Scientist: The target is a DUF4314 domain-containing protein from Actinomycetes, possibly just one domain: MTPGQRVRLIATSYPYTTLRPGVLGTVAFVDDLGTVHVDWDTGSNLGLIPGEDSWETLPTEKPEK

The starting nanobody, numbered sequentially rather than by an antibody scheme, is: EVQLVESGGGLVQPGGSLRLSCAASGSISGVRIMAWYRQAPGKGRELVAGIAYLGTTKYADSVKGRFTISRDNAKNTLYLQMNSLRPEDTAVYYCAFEIVTADNDRPVDYWGQGTLVTVSS

Modelled complex:
Amino acid sequence: MTPGQRVRLIATSYPYTTLRPGVLGTVAFVDDLGTVHVDWDTGSNLGLIPGEDSWETLPTEKPEK
Amino acid sequence: EVQLVESGGGLVQPGGSLRLSCAASGSISGVRIMAWYRQAPGKGRELVAGIAYLGTTKYADSVKGRFTISRDNAKNTLYLQMNSLRPEDTAVYYCAFEIVTADNDRPVDYWGQGTLVTVSS
């Protein structure tokens, strides 16, 4: 995962999120634990944990500006 | 206010073992990830091991097979069993908890003050 990639949420292990499956977001960064930090289009910043959360990467889009 | 407190550090001979613990000194909820980092003099801080809420683990290559991370979710306590210690494991070991806040699920990290592990003959 690299910053700027678009992702779609499939499922998260965090039960209190308001995110729904299918929401879109943009990868902000990946930390040294492998957690994918995402700026979700809904305004959420919920991270994705490999092995506990699932998502799909969308095709690369043209960069803004 | 939450503080993380490490314990279990000390001086040990090569080949020895230590068990580190880290506990929160206050009420804390929403901890998704717990991790151990270490920093040797003159080096950057590096990940040692991490463990997520459902038990998924990650280890630095340099410690695989020698160190075991575990957590107790009910007590919000983190552990590191360090076996077959080597001089290059000498460092200050820090625990870190990542919580998810009600502020748009924004993650917030808490860090301990560190505990010194010295491996020397």
């Amino acid at each position: 995962m690299t910053p700027g990639q678009r992702v779609r949420l499939i499922a998260t292990s965090y039960p209190y999120t308001t995110l729904r499956p299918g929401v879109l977001g943009t990868v902000a960064f990946v930390d040294d634990l492998g957690t994918v930090h995402v700026d979700w289009d809904t305004g959420s910043n919920l991270g994705l944990i490999p092995g506990e959360d699932s998502w799909e990467t969308l095709p690369t889009e043209k960069p803004e500006k | 206010e939450v503080q993380l407190v490490e314990s279990g550090g000390g001086l040990v001979q090569p080949g020895g073992s230590l068990r580190l613990s880290c506990a929160a000194s206050g009420s804390i909820s929403g901890v998704r990830i717990m991790a151990w980092y270490r920093q040797a003099p003159g080096k950057g801080r590096e990940l040692v091991a991490g463990i997520a809420y459902l038990g998924t683990t990650k280890y630095a290559d340099s410690v695989k097979g020698r160190f075991t991370i575990s957590r107790d979710n009910a007590k919000n306590t983190l552990y590191l069993q360090m076996n077959s210690l080597r001089p290059e494991d000498t460092a200050v070991y820090y625990c870190a908890f990542e919580i998810v806040t009600a502020d748009n699920d924004r993650p917030v990290d808490y860090w301990g003050q560190g505990t010194l592990v010295t491996v020397s003959s």

Where do they meet?

Colleague: Mostly on target loops, where Tyr14, Leu33, Leu46 and Ile49 offer hydrophobic surface beside the acidic Asp31, Asp32, Glu52 and Asp53. All structures and binding changes here are computed predictions, not observations. Each design is compared with the reference, the best so far.

Scientist: What's the verdict on Ala35Asn, in the binder's CDR1?

Colleague: Unfavourable, with weaker predicted binding. Both side chains touch target Leu33, but binder Tyr37 stops packing against target Asp32. A larger, polar amide may fit poorly beside that leucine.

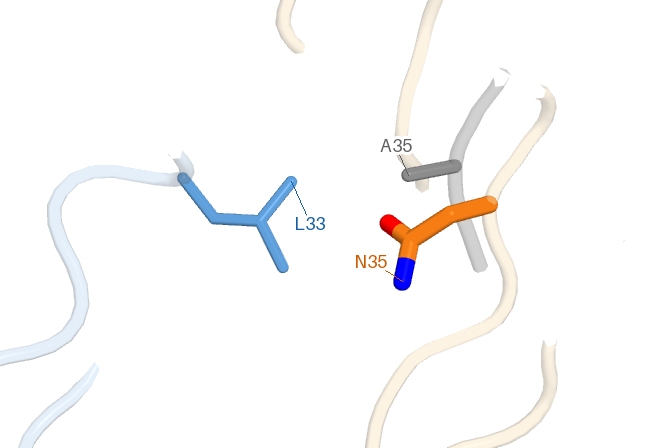
Ala35Asn beside target Leu33, with the old side chain gray, the new one orange and target residues blue. Throughout, dashed lines are the polar contacts of just the one model drawn; the discussion ignores those that don't recur across predictions.

Scientist: Would Arg32Glu with Ala35Arg, both in CDR1, make the binder better?

Colleague: Probably not; it's predicted to be worse. Arg35 gains a salt bridge to target Asp31, but Glu32 puts a negative charge near target Asp53, the arginine's former salt-bridge partner. Binder Tyr37 also loses target Asp32.

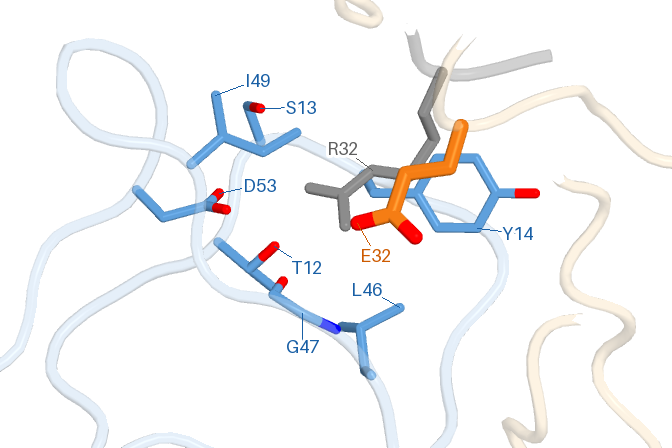
Arg32Glu with target Tyr14, Leu46, Ile49 and Asp53.

Scientist: Is the effect of Arg32Ile on affinity positive, negative, or null?

Colleague: Negative, as modelled. Arginine packs against target Tyr14 and Ile49, hydrogen-bonds to Gly47's backbone and pairs with Asp53. Isoleucine keeps only Tyr14, which suggests that reach and charge matter here.

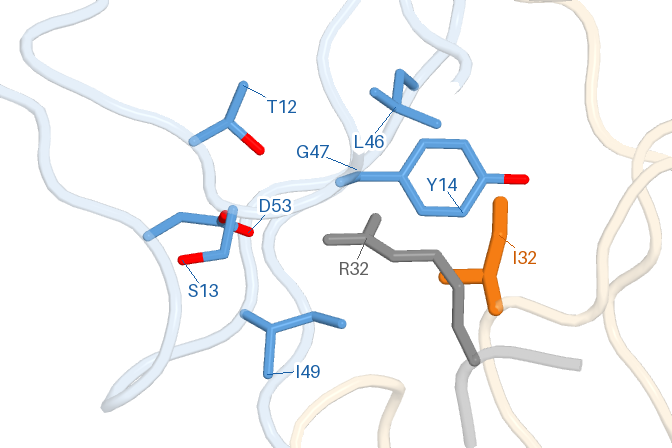
Arg32Ile with target Tyr14, Gly47, Ile49 and Asp53.

Scientist: And the verdict on Arg32Trp?

Colleague: Unfavourable; predicted binding weakens. The indole spreads over target Tyr14, Thr35, Leu46, Gly47 and Ile49, but arginine's hydrogen bond and salt bridge are gone, as is binder Tyr37's hold on target Asp32. Broader packing apparently can't compensate.

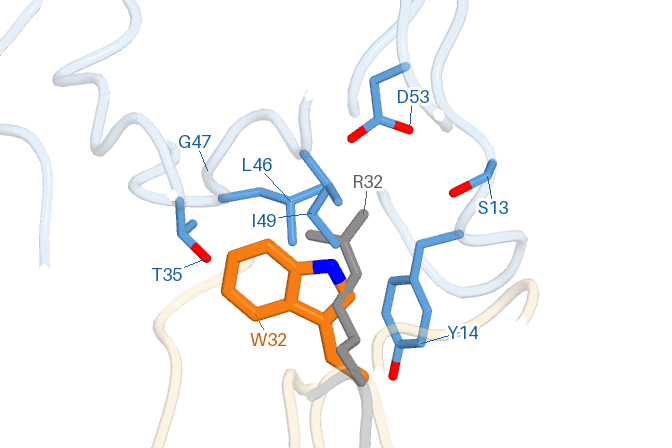
Arg32Trp with target Tyr14, Thr35, Leu46, Gly47 and Ile49.

Scientist: Would Glu98Arg with Pro107Glu, in CDR3, improve things?

Colleague: Probably not; the prediction is about unchanged. Arg98 turns a like-charge encounter with target Asp31 into a salt bridge, and Glu107 hydrogen-bonds to target Asn45 and Gly47. However, binder Asn104 loses target Gly43 and Asn45, and binder Asp105 loses Ser44. These may cancel out, and the starting design remains the reference.

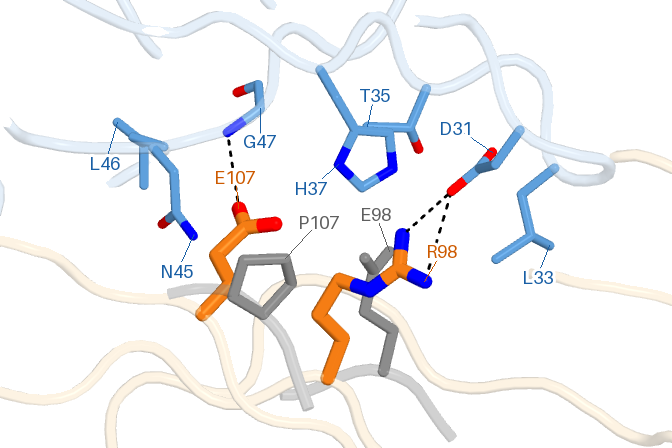
Pro107Glu and Glu98Arg with target Asp31, Asn45, Leu46 and Gly47.

Scientist: What's the effect on affinity of Tyr53Phe, in CDR2?

Colleague: Positive in the prediction, so this becomes the reference. Tyrosine only grazes target Glu52, whereas Phe53 lies against target Ser13, Tyr14 and Pro15 and makes a backbone hydrogen bond to Glu52. Shedding the hydroxyl may let the ring settle onto that loop.

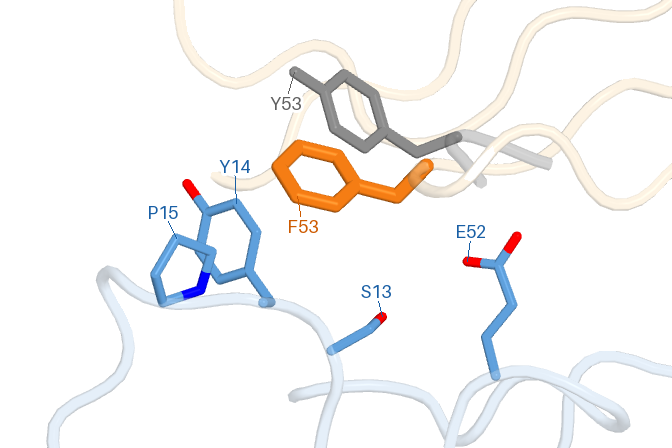
Tyr53Phe with target Ser13, Tyr14, Pro15 and Glu52.

Scientist: What's the verdict on Leu54Trp, next door?

Colleague: Unfavourable, with weaker binding expected. Tryptophan keeps leucine's contacts with target Ser13 and Glu52 and adds hydrogen bonds to Ser13, so the contacts don't explain the decline.

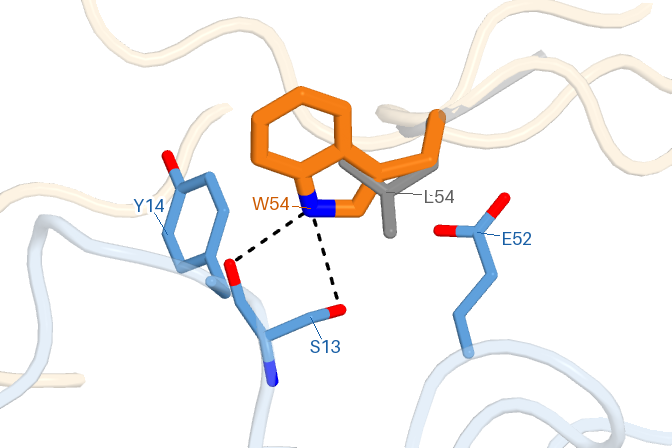
Leu54Trp with target Ser13, Tyr14 and Glu52.

Scientist: Would Thr56Ser, Val100Leu and Asp105Glu together make a better binder?

Colleague: Probably not; the model makes it worse. In CDR2, Ser56 preserves threonine's bonds to target Glu52. In CDR3, Glu105 adds hydrogen bonds to target Thr18, but Leu100 lacks valine's contact with target Leu46. Binder Arg32 also leaves target Tyr14. No single replacement can be blamed.

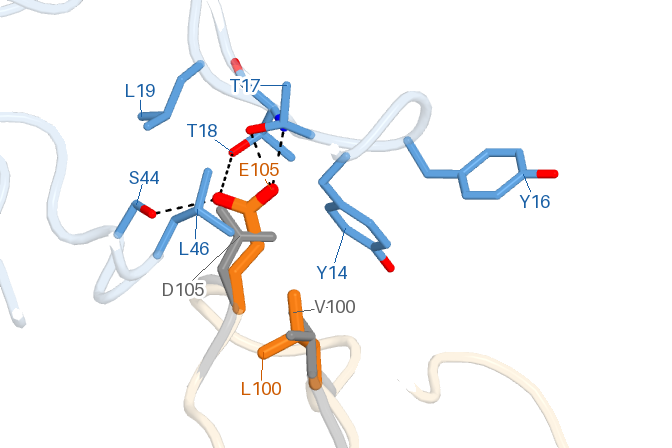
Asp105Glu and Val100Leu with target Tyr14, Thr17, Thr18, Ser44 and Leu46.

Scientist: Are Thr56Arg, Lys58Ile and Val100Phe together positive, negative, or null?

Colleague: Strongly negative in the prediction, with no reliable bound arrangement. In the reference, Thr56 hydrogen-bonds to target Glu52, Lys58 meets target Asp32 and Leu33, and Val100 rests on target Tyr14 and Leu46. Disturbing three footholds may be too much, though the new contacts are unknown.

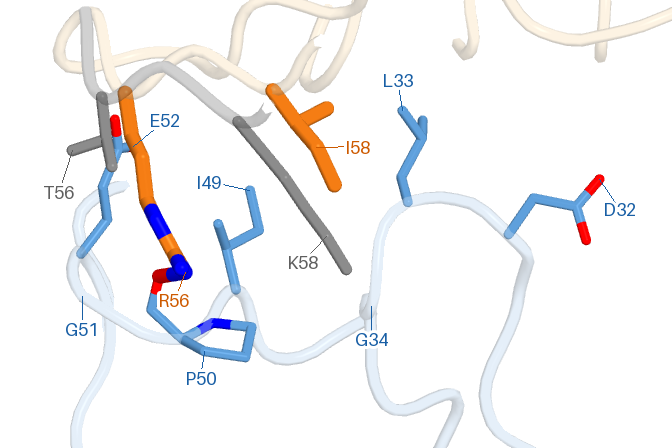
Thr56Arg and Lys58Ile with target Asp32, Leu33 and Glu52.

Scientist: What's the verdict on Asp109Arg, in CDR3?

Colleague: Neutral. Predicted binding is about the same, so the reference stays. Aspartate has no lasting target contact, and arginine reaches target Asp31 for a salt bridge, while binder Leu47 loses target Asp32. An exposed ion pair may gain little over contact with water.

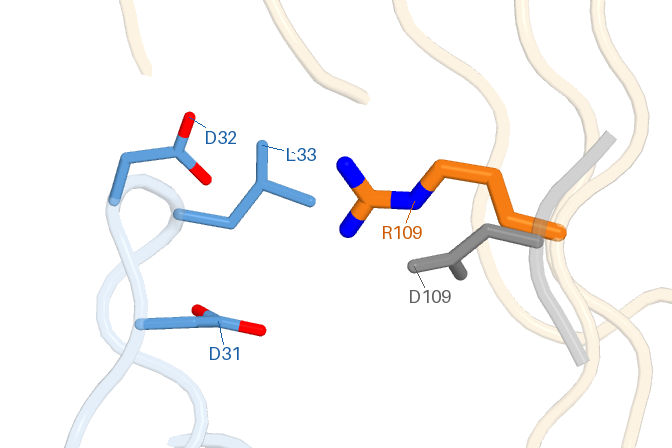
Asp109Arg with target Asp31, Asp32 and Leu33.

Scientist: Would combining Ala52Lys, Asp105Glu and Asp109Arg help?

Colleague: Probably, yes; predicted binding improves, and all three enter the reference. In CDR2, Lys52 keeps alanine's contact with target Ile49, adds packing on Glu52 and hydrogen-bonds to Pro50's backbone. Glu105 retains target Thr17, Ser44 and Leu46 while reaching Thr18. Arg109 now pairs with both target Asp31 and Asp32 and touches Leu33. Longer side chains and complementary charge plausibly help, but the credit belongs to the combination.

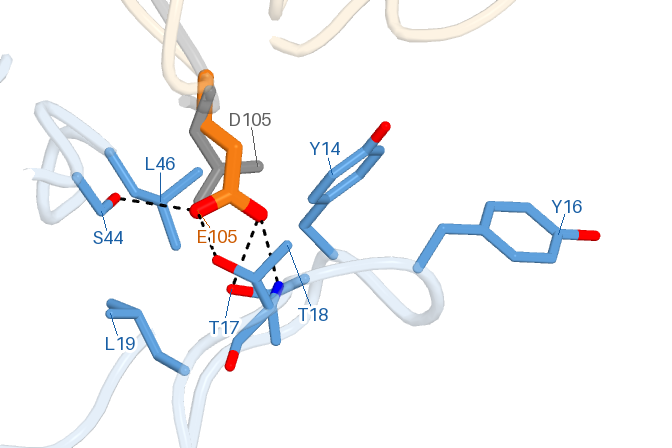
Asp105Glu with target Thr17, Thr18, Ser44 and Leu46.

Scientist: How do Ile33Met and Ala35Phe, in CDR1, affect affinity?

Colleague: Very negatively, as computed. Met33 keeps target Leu33 and Ile49, and Phe35 presses on Leu33, which alanine only brushes. Yet binder Arg32, Glu98 and Arg109 lose contact with target Ser13, Thr35 and Leu33, respectively. The added bulk may displace neighbours.

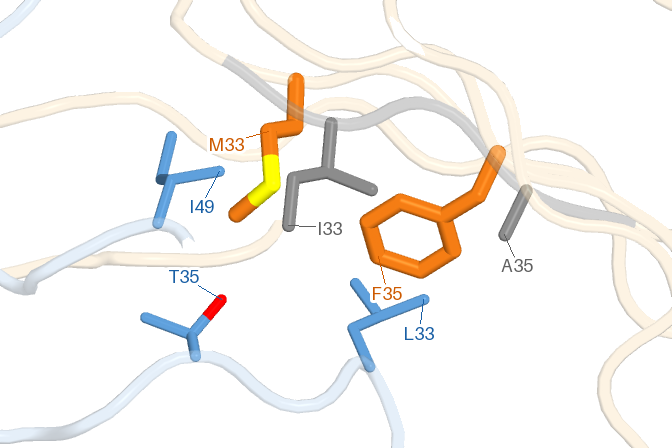
Ile33Met and Ala35Phe with target Leu33, Thr35 and Ile49.

Scientist: What's the verdict on Arg32Ile with Pro107Asp?

Colleague: Unfavourable, with much weaker predicted binding. Ile32 again retains only target Tyr14, giving up arginine's hydrogen bonds and its salt bridge to target Asp53. Asp107 merely skims target His37, where proline sits snugly. Both losses could contribute.

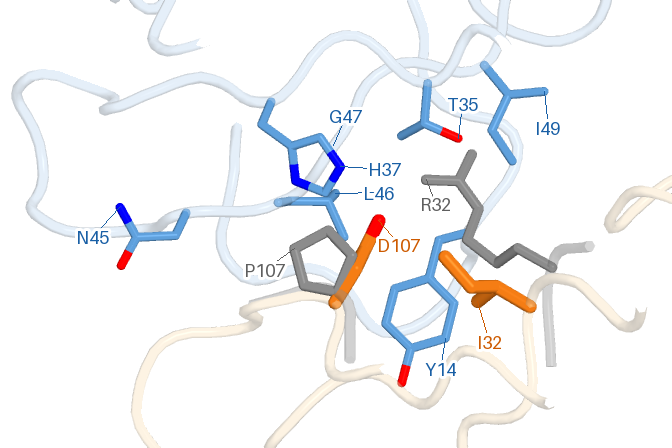
Arg32Ile and Pro107Asp with target Tyr14, His37, Gly47 and Ile49.

Scientist: Would Glu98Leu make the binder better?

Colleague: Probably not; it looks worse in the model. Leucine removes the like charge near target Asp31, but trades a hydrogen bond to target Thr35 for simple packing. In this reference, that bond may outweigh the repulsion, perhaps with binder Arg109 offsetting the charge.

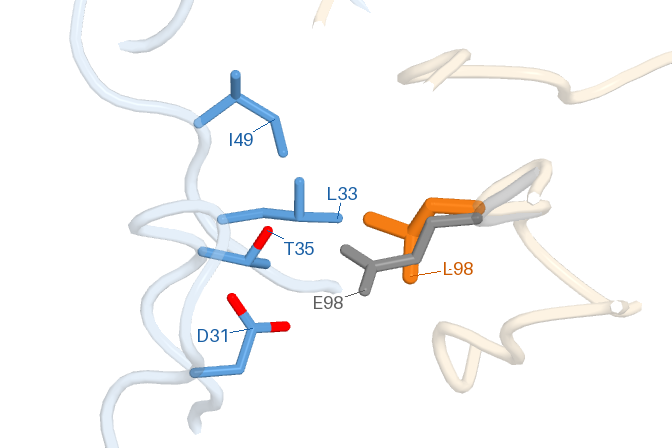
Glu98Leu with target Asp31, Leu33 and Thr35.

Scientist: Is the effect of Leu54Arg, Asn104Val and Arg109Tyr positive, negative, or null?

Colleague: Negative, by prediction. Arg54 keeps target Glu52 and touches Ser13, but forms no salt bridge. Val104 loses asparagine's backbone bond to target Asn45, and Tyr109 can't reproduce the salt bridges to target Asp31 and Asp32. Those CDR3 losses are plausible causes.

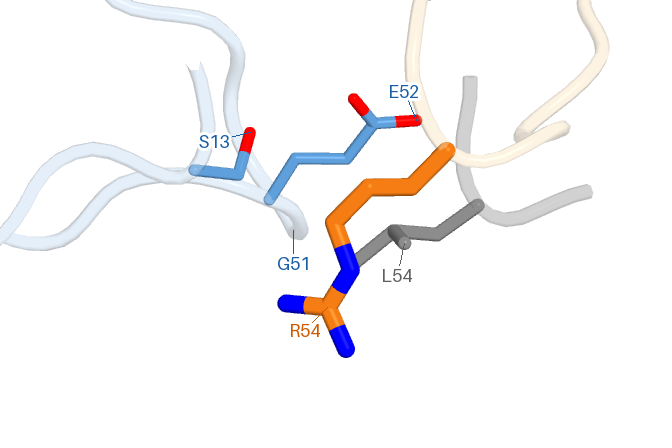
Leu54Arg with target Ser13, Gly51 and Glu52.

Scientist: And the verdict on Glu98Arg with Arg109Val?

Colleague: Unfavourable; modelled binding is far weaker. Val109 drops out of contact, and Arg98 takes over target Asp31, Asp32 and Leu33, giving up glutamate's bond to Thr35. Binder Arg32, Ile33 and Lys52 each lose a contact too. It seems to matter which position supplies the charge.

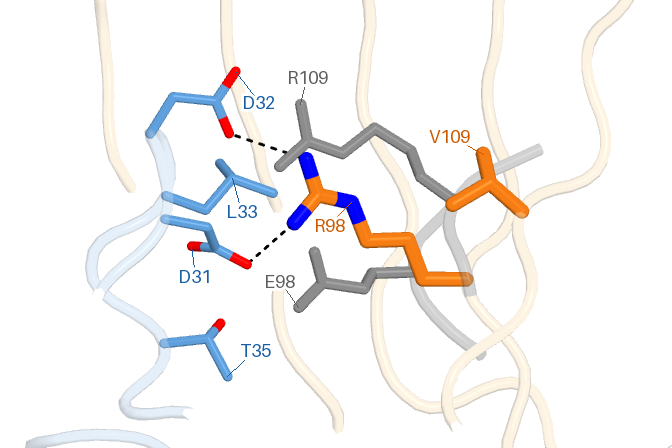
Glu98Arg and Arg109Val with target Asp31, Asp32, Leu33 and Thr35.

Scientist: Would Glu98Leu, Asn104Leu and Arg109Asp be an improvement?

Colleague: Probably not; it's predicted to be far worse, and the model finds no dependable complex. The replaced residues bond to target Thr35, Asn45 and the Asp31–Asp32 pair, respectively. Losing those links while returning an acid to position 109 could explain it.

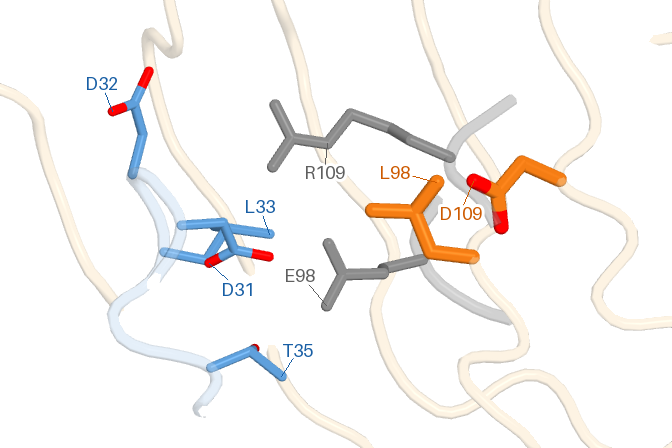
Glu98Leu and Arg109Asp with target Asp31, Asp32, Leu33 and Thr35.

Scientist: What do Arg32His and Leu54Asn do to affinity?

Colleague: The predicted effect is strongly negative, again without a trustworthy placement. Histidine is shorter than arginine and mostly neutral, so it probably can't sustain the bridge to target Asp53. Asparagine also offers less nonpolar surface than leucine for packing on target Glu52.

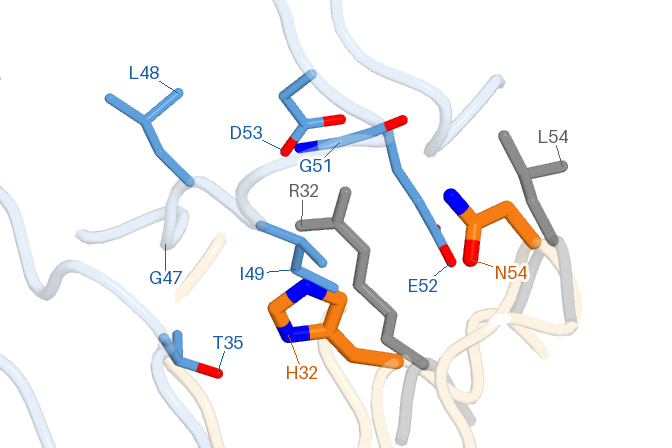
Arg32His and Leu54Asn laid onto the reference's pose, with target Gly47, Ile49, Glu52 and Asp53.

Scientist: What's the verdict on Lys58Asn with Val100Leu?

Colleague: Favourable: predicted binding improves, and both are kept. Lys58 by now scarcely reaches target Asp32, so little is lost when Asn58 makes no stable contact. Leu100 spans target Tyr14 and Leu46, while valine in this reference reaches only Tyr14. That may help, but leucine misses Leu46 in the earlier combination, so any benefit seems to depend on context.

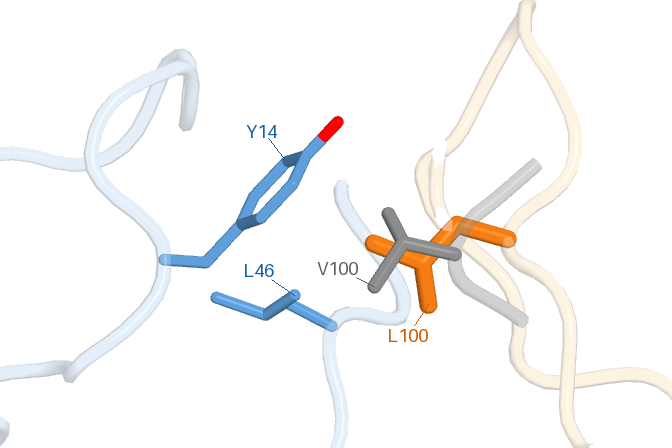
Val100Leu with target Tyr14 and Leu46.

Scientist: Which design comes out best overall?

Colleague: That one, carrying Ala52Lys, Tyr53Phe, Lys58Asn, Val100Leu, Asp105Glu and Asp109Arg. It has a confidently modelled interface and is predicted to bind far better than the start. Its sequence is: EVQLVESGGGLVQPGGSLRLSCAASGSISGVRIMAWYRQAPGKGRELVAGIKFLGTTNYADSVKGRFTISRDNAKNTLYLQMNSLRPEDTAVYYCAFEILTADNERPVRYWGQGTLVTVSS

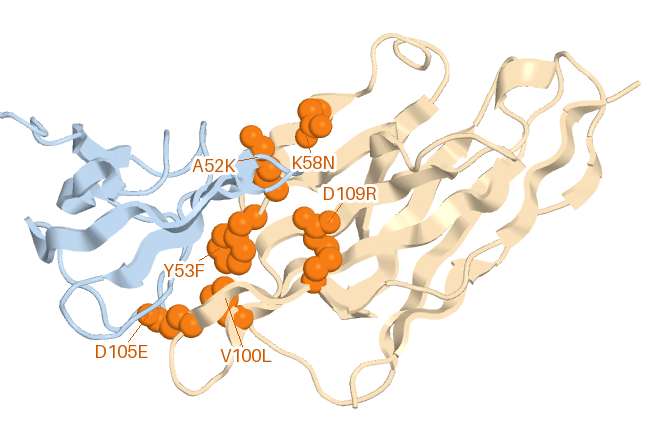
The final complex, target pale blue and binder pale orange, with side chains that differ from the start as orange spheres.

Scientist: So what does this target want from a binder?

Colleague: The predictions favour nonpolar packing ringed by well-placed charges and hydrogen bonds. Binder Arg32 combines both, lying against target Tyr14 and Ile49 while pairing with Asp53. Phe53 suits the target's Ser13–Pro15 loop, and binder residues 53 to 56 hold target Glu52 through backbone bonds. Target Leu33 is met by binder Ile33, a small Ala35 and framework Tyr37 and Leu47.

In combination, the predictions also favour binder Lys52 reaching target Pro50, Leu100 across target Tyr14 and Leu46, Glu105 at target Thr17, Thr18 and Ser44, and Arg109 at target Asp31 and Asp32, with Glu98 retained for target Thr35.

They argue against replacing binder Arg32, enlarging Ala35, putting tryptophan at 54 or stripping CDR3's polar links. An extra contact is no guarantee of better predicted binding, especially when it costs a neighbour its own.